# Side-chain choices in a minibinder for a thioredoxin

The target is a thioredoxin from a Dehalococcoidia bacterium, a member of a family of small redox proteins. Its site combines a nonpolar helical patch (Y33, P34, L37, F38), the charged R30 and E41, and the loop aromatics known as tryptophan and phenylalanine.

Target sequence: MEMIAEQDFDSEVLQSKSLVFACFVTRWCRSCYPTCLFADELEKAYHGRVKFVRVDVGEIPRLSAGYRIMAVPTILLFKDSQPVKRLLGFQDLQSLRRLLESVIERKAAQPEELDESPEA

Starting binder: SLYLKALYMFFYFDIKKNNEDIDKEELEEVLEFVKKVIEKNIKKLKKSSKKEIKKILRENLFKKLKDYLGEEEIESLFEDVAEFIKNN

The two are predicted to dock like this:
Amino acid sequence: MEMIAEQDFDSEVLQSKSLVFACFVTRWCRSCYPTCLFADELEKAYHGRVKFVRVDVGEIPRLSAGYRIMAVPTILLFKDSQPVKRLLGFQDLQSLRRLLESVIERKAAQPEELDESPEA
Amino acid sequence: SLYLKALYMFFYFDIKKNNEDIDKEELEEVLEFVKKVIEKNIKKLKKSSKKEIKKILRENLFKKLKDYLGEEEIESLFEDVAEFIKNN
């Protein structure tokens, strides 16, 4: 999973045509690296469908402020330049997979799981 | 395995964070010690309660880790390692 610099955030994340899984971390974060190990595993499974990146908010404080990254690790899923999902703290592999599948299936399958519509 | 790599990273980052200038060979020796303890006990750790996991970690790792970490940081580390094992 590639670590991206501040000058590359717009092009790699916001301008991506693909869904972007962005893992916000710092250098000295105990739980960040186990989370990134799980994300690396998912990157292999979703190659070509989802773009995976790492962002060091200790090096890029403007991103932590702009996206309200109050703790690390934090995962944002970006779709069409917008964060559509946020996960706080350490996440196990199955939780990360479920998150990705819910967004991928939602885009491909309309409508999403809702209460019954009042009309057909 | 992926879970074992994740477990070892908990120890790696705490040791490195508190000892940024640690000799590479010394760091590898400490991590190899941790690896051997974890591998020997992993089946028991996975079947144990969080409290018992922390007890096993204390009995086997505390004395070695005190050379590198403060007592409160070791207890915090053991809490997080135990939580990881229980959830994975």

The binder has 88 residues and meets the site with helices 1 and 4. Each variant is built on, and compared with, the best design so far, called the template. All structures and binding outcomes here are computed, and none has been measured.

## Helix 1 and the nonpolar patch

The first variant combines L4->Y and M9->L. Binder L4 has no lasting contact with the target, while M9 rests against the target's Y33 and L37. What the pair produces is tighter predicted binding, and it becomes the template. Y4 still makes no stable contact, and L9 meets the target's P34 and L37. Leucine, less flexible than methionine, may suit this patch, though neither substitution is tested alone.

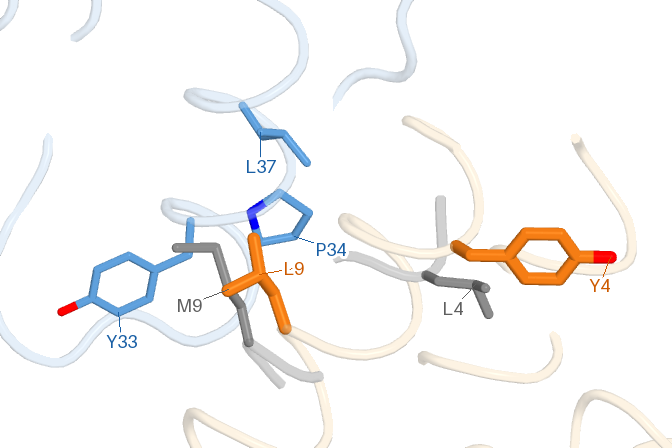
M9->L and L4->Y with target Y33, P34 and L37, showing old side chains in gray, new ones in orange and target residues in blue. Here and below, any dashes link polar atoms that lie close in one sampled model; only those that persist from model to model count as bonds in the text.

Next come L2->Y and D14->T. L2 lies against the target's L37, F38 and E41, and D14 forms a salt bridge with its R30. When introduced together, they greatly impair predicted binding. No reliable bound arrangement emerges. Threonine lacks the charge for that bridge and tyrosine needs more room than leucine, so either could be responsible.

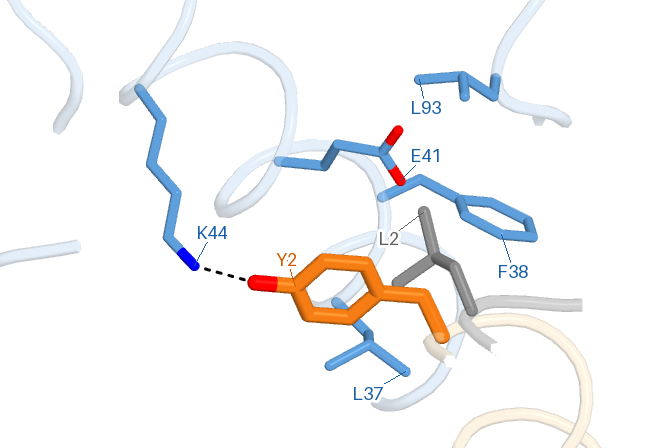
L2->Y with target L37, F38, E41, K44 and L93.

A6->I and F13->S replace an alanine touching the target's P34 and F38 and a ring spanning its W28, C29, R30 and Y33. With both, the binder is expected to bind far less avidly, and its position becomes uncertain. Isoleucine may crowd the alanine's space, while serine gives up a broad nonpolar surface.

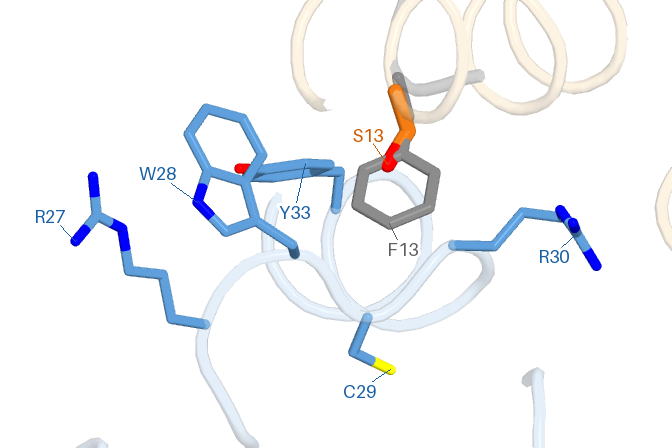
F13->S with target R27, W28, C29, R30 and Y33.

L2->N and F10->M alter the leucine beside the target's L37, F38 and E41, and the ring contacting its R30, P34 and F90. The predicted result is much weaker binding, without a dependable pose. Polar asparagine plausibly suits the patch poorly, and methionine lacks phenylalanine's flat face.

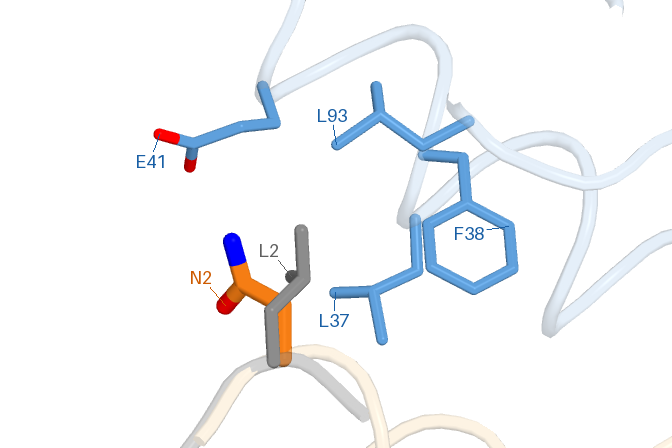
L2->N laid onto the template's pose, with target L37, F38, E41 and L93.

In the variant with F13->D and N88->Q, the old ring covers the target's W28, C29, R30 and Y33, and the terminal asparagine touches its D92. These substitutions impair predicted binding and leave the complex poorly defined. A carboxylate against aromatic side chains seems a likelier cause than the slightly longer amide.

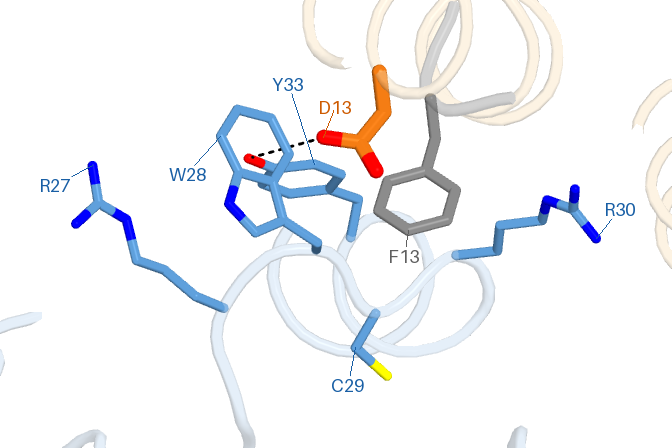
F13->D with target R27, W28, C29, R30 and Y33.

## Where helices 1 and 4 share the site

F10->S and D80->E both involve the target's R30: F10 touches it along with P34 and F90, and D80 on helix 4 forms a salt bridge with it. With this pair, the binder may well bind far less avidly, the prediction suggests. No trustworthy pose remains. Serine probably leaves a gap, and glutamate's extra length could misplace the charge.

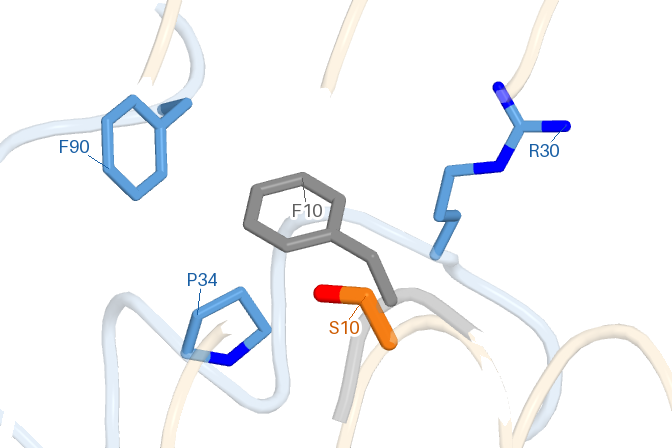
F10->S laid onto the template's pose, with target R30, P34 and F90.

Another variant carries A6->R, L77->E and F84->Y. A6 contacts the target's P34 and F38, L77 its R30, and F84 its F38 and F90. What they produce is much weaker computed binding, with no settled arrangement. Each adds polarity at a nonpolar contact, which may be costly, but their effects cannot be separated.

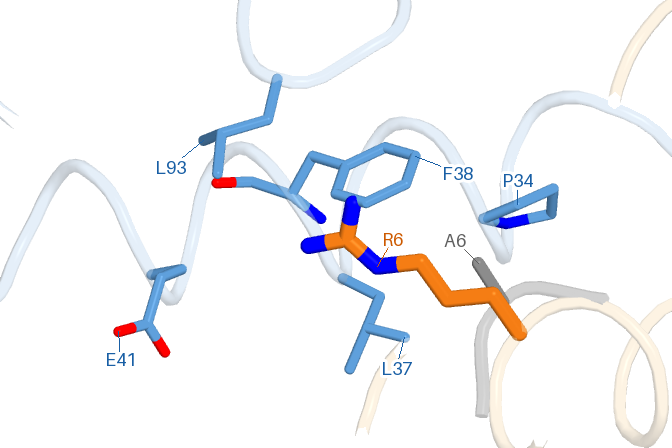
A6->R laid onto the template's pose, with target P34, L37, F38, E41 and L93.

L9->D alone replaces the leucine lying against the target's P34 and L37. It severely impairs predicted binding, and the binder can no longer be placed reliably. Aspartate would have to shed water against side chains offering no compensating charge. Since methionine and leucine both fit here, the position appears to need hydrophobic character.

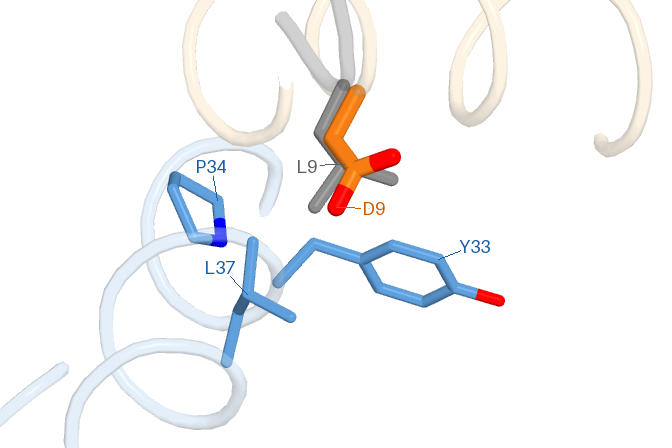
L9->D with target Y33, P34 and L37.

F10->H and N88->D change the ring against the target's R30, P34 and F90 and the amide next to its D92. The binder is predicted to bind far less avidly, in an uncertain orientation. Histidine is smaller and more polar than phenylalanine, and the new aspartate could repel the target's D92.

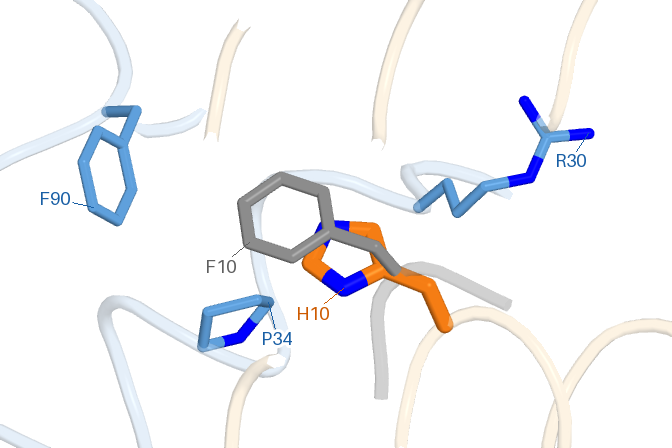
F10->H with target R30, P34 and F90.

A6->F, D14->Q and S76->E come together. A6 sits by the target's P34 and F38, while D14 forms a salt bridge and S76 hydrogen bonds with its R30, including a backbone bond. The computed outcome is much weaker binding, with no credible pose. Crowding at position 6 or disruption around the arginine could each account for it.

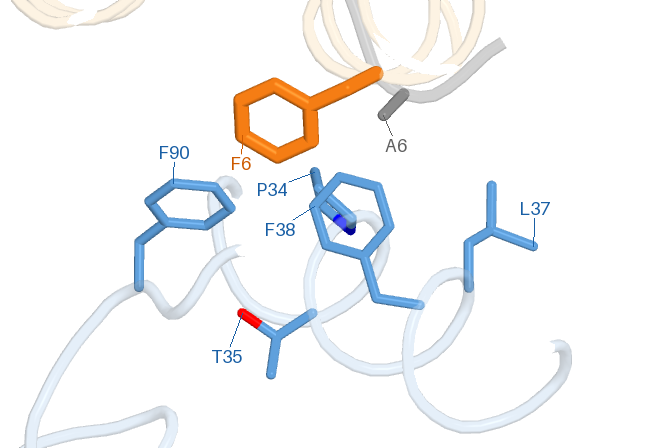
A6->F with target P34, T35, L37, F38 and F90.

## Along helix 1 and around the target's W28 and R30

F13->I alone replaces the ring that spans the target's W28, C29, R30 and Y33. When introduced into this binder, it greatly improves predicted binding and gives a new template. I13 keeps these contacts except C29. Binder K16 and E20 now reach the target's W28, and E20 forms a salt bridge with its R27. A compact side chain that stays hydrophobic, unlike serine or aspartate, may let this end of the helix settle closer.

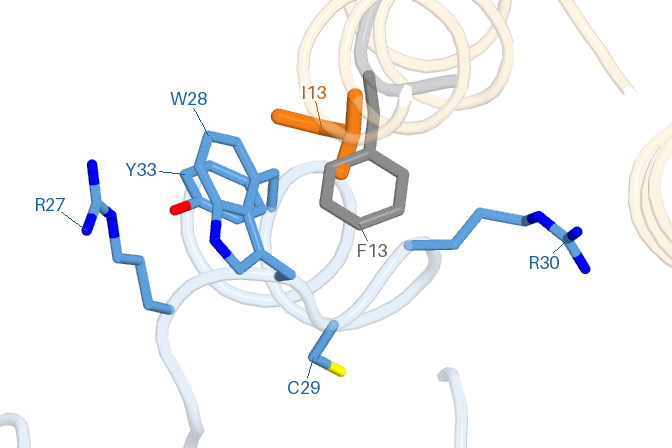
F13->I with target R27, W28, C29, R30 and Y33.

A6->K and N88->Q replace the alanine by the target's P34 and F38 and an asparagine that now only grazes its F90 and D92. With them, the binder is expected to bind far less avidly, and its placement is unresolved. Lysine is the stronger suspect, bringing length and charge to a close nonpolar contact.

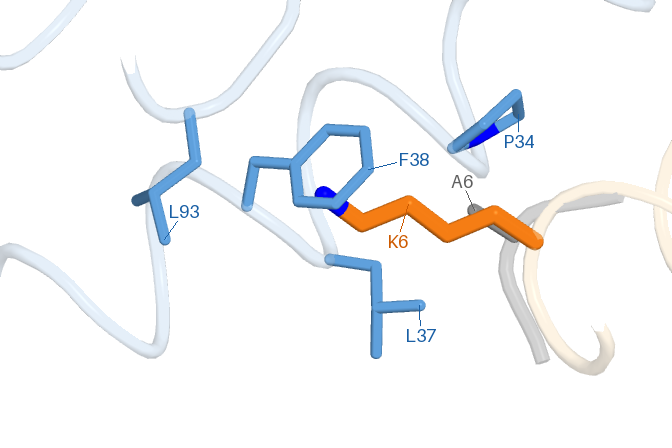
A6->K laid onto the template's pose, with target P34, L37, F38 and L93.

In the pairing of Y3->F and E73->Q, Y3 has no persistent target contact and E73 only brushes the target's R30. What the pair produces is tighter predicted binding, so both substitutions enter the template. F3 remains out of steady contact, and Q73 gains a backbone hydrogen bond to R30. Meanwhile binder A6 loses the target's P34 and F10 loses its S31. The new bond may help, but it is not isolated.

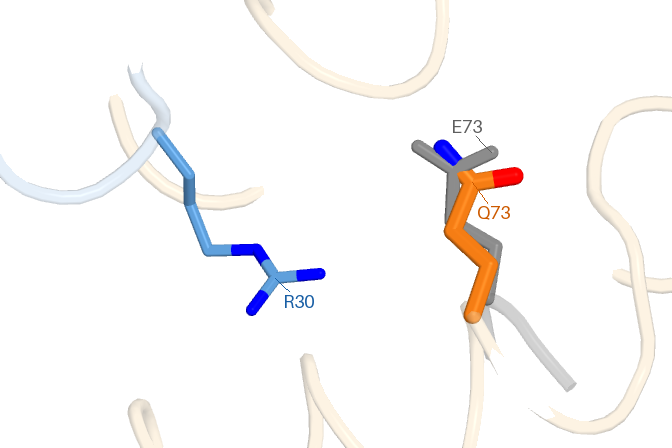
E73->Q with target R30.

E20->Q, I38->V and N88->Q follow. E20 pairs with the target's R27 and touches its W28, binder I38 on helix 2 makes no lasting target contact, and N88 skims the target's D92. Together they improve predicted binding and are carried forward. Q20 keeps W28 but loses the salt bridge, while V38 and Q88 behave like their predecessors. The contacts do not explain the gain.

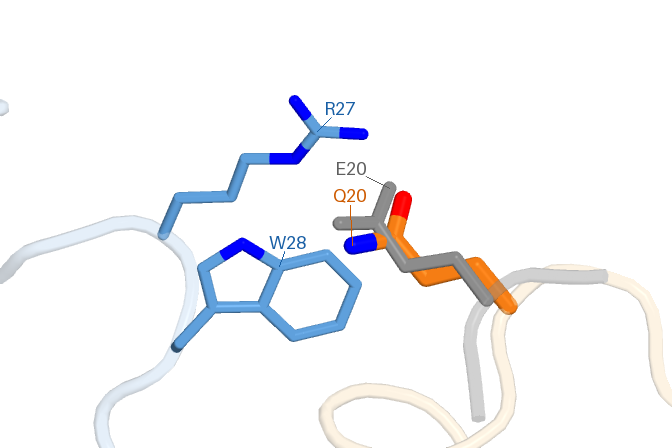
E20->Q with target R27 and W28.

L2->P and I13->D affect the leucine against the target's L37, F38 and E41 and the isoleucine against its W28, R30 and Y33. With both, predicted binding is far less avid, and no convincing complex forms. Proline offers less reach and may distort the start of the helix, while aspartate again puts charge beside aromatic rings.

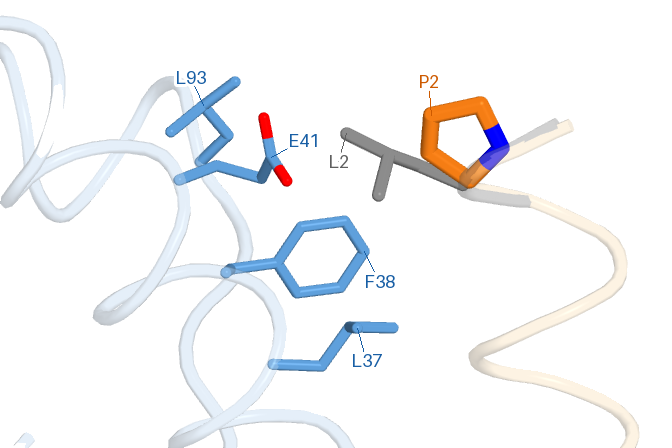
L2->P laid onto the template's pose, with target L37, F38, E41 and L93.

F10->M and D14->E replace the ring contacting the target's R30, P34 and F90 and the aspartate paired with that arginine. The modelled result is much weaker binding. E14 retains the salt bridge, but M10 touches only P34. Binder A6 trades the target's F38 for P34, L9 loses P34, and D80 lies less closely against R30. Losing the ring may loosen the whole interface, although the longer acid could contribute.

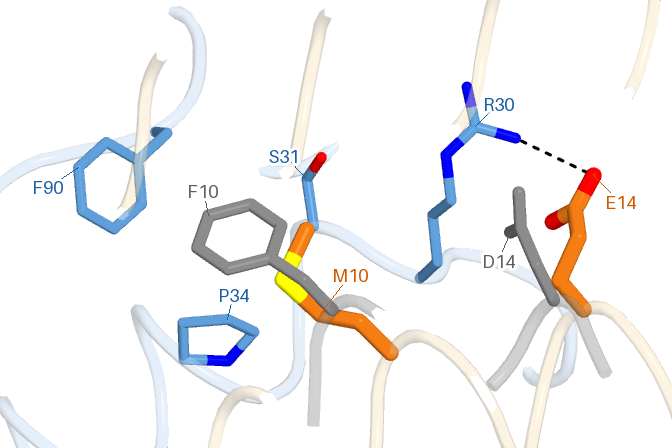
F10->M and D14->E with target R30, S31, P34 and F90.

L2->Y on its own replaces the leucine beside the target's L37, F38 and E41. It greatly impairs predicted binding. Y2 keeps those neighbors and even adds a hydrogen bond to E41, so the contacts do not explain the loss. Given the results with asparagine and proline, leucine's particular size and shape may matter.

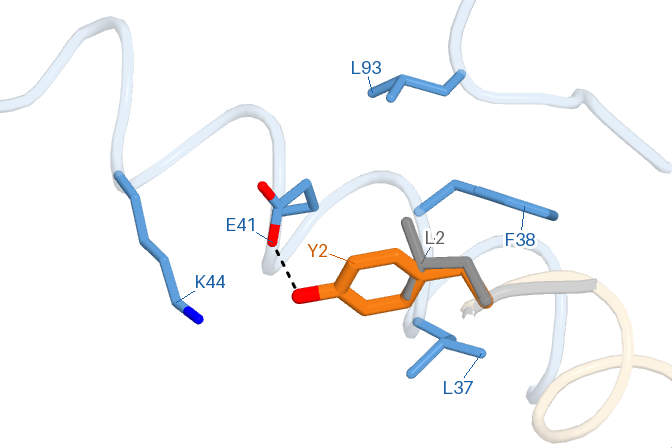
L2->Y with target L37, F38, E41, K44 and L93.

## The whole interface

The best design carries Y3->F, L4->Y, M9->L, F13->I, E20->Q, I38->V, E73->Q and N88->Q. Its interface is modelled with confidence, and it is predicted to bind far better than the starting binder.

Final binder: SLFYKALYLFFYIDIKKNNQDIDKEELEEVLEFVKKVVEKNIKKLKKSSKKEIKKILRENLFKKLKDYLGEEQIESLFEDVAEFIKNQ

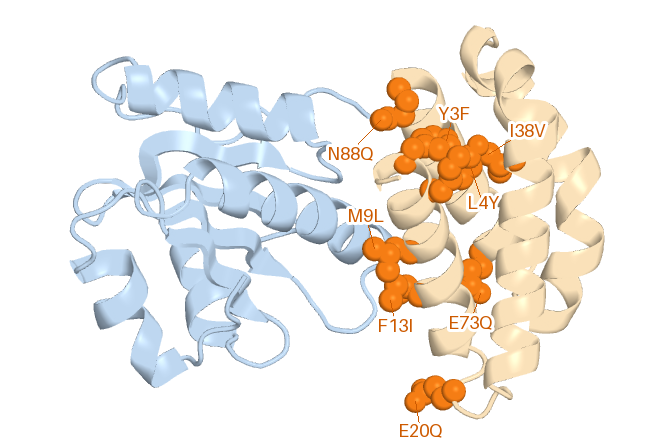
The final complex, with the target pale blue, the binder pale orange and side chains that differ from the start as orange spheres.

The predictions favor a hydrophobic face on helix 1: L2 against the target's L37 and F38, L9 against its Y33, P34 and L37, and a compact I13 against its W28, R30 and Y33. These positions have the clearest evidence, from single substitutions. The predictions also favor small A6 and aromatic F10, though both are only ever changed alongside other residues.

In the favored design, the target's R30 is held by salt bridges from D14 and D80, hydrogen bonds from Q73 and S76, and nonpolar contact from L77. Binder K16, K17 and Q20 lie against the target's W28, and F84 covers its F38 and F90. The predictions argue against acids at binder positions 9 and 13, tyrosine at 2 and, less certainly, bulk at 6 or loss of the phenylalanine at 10.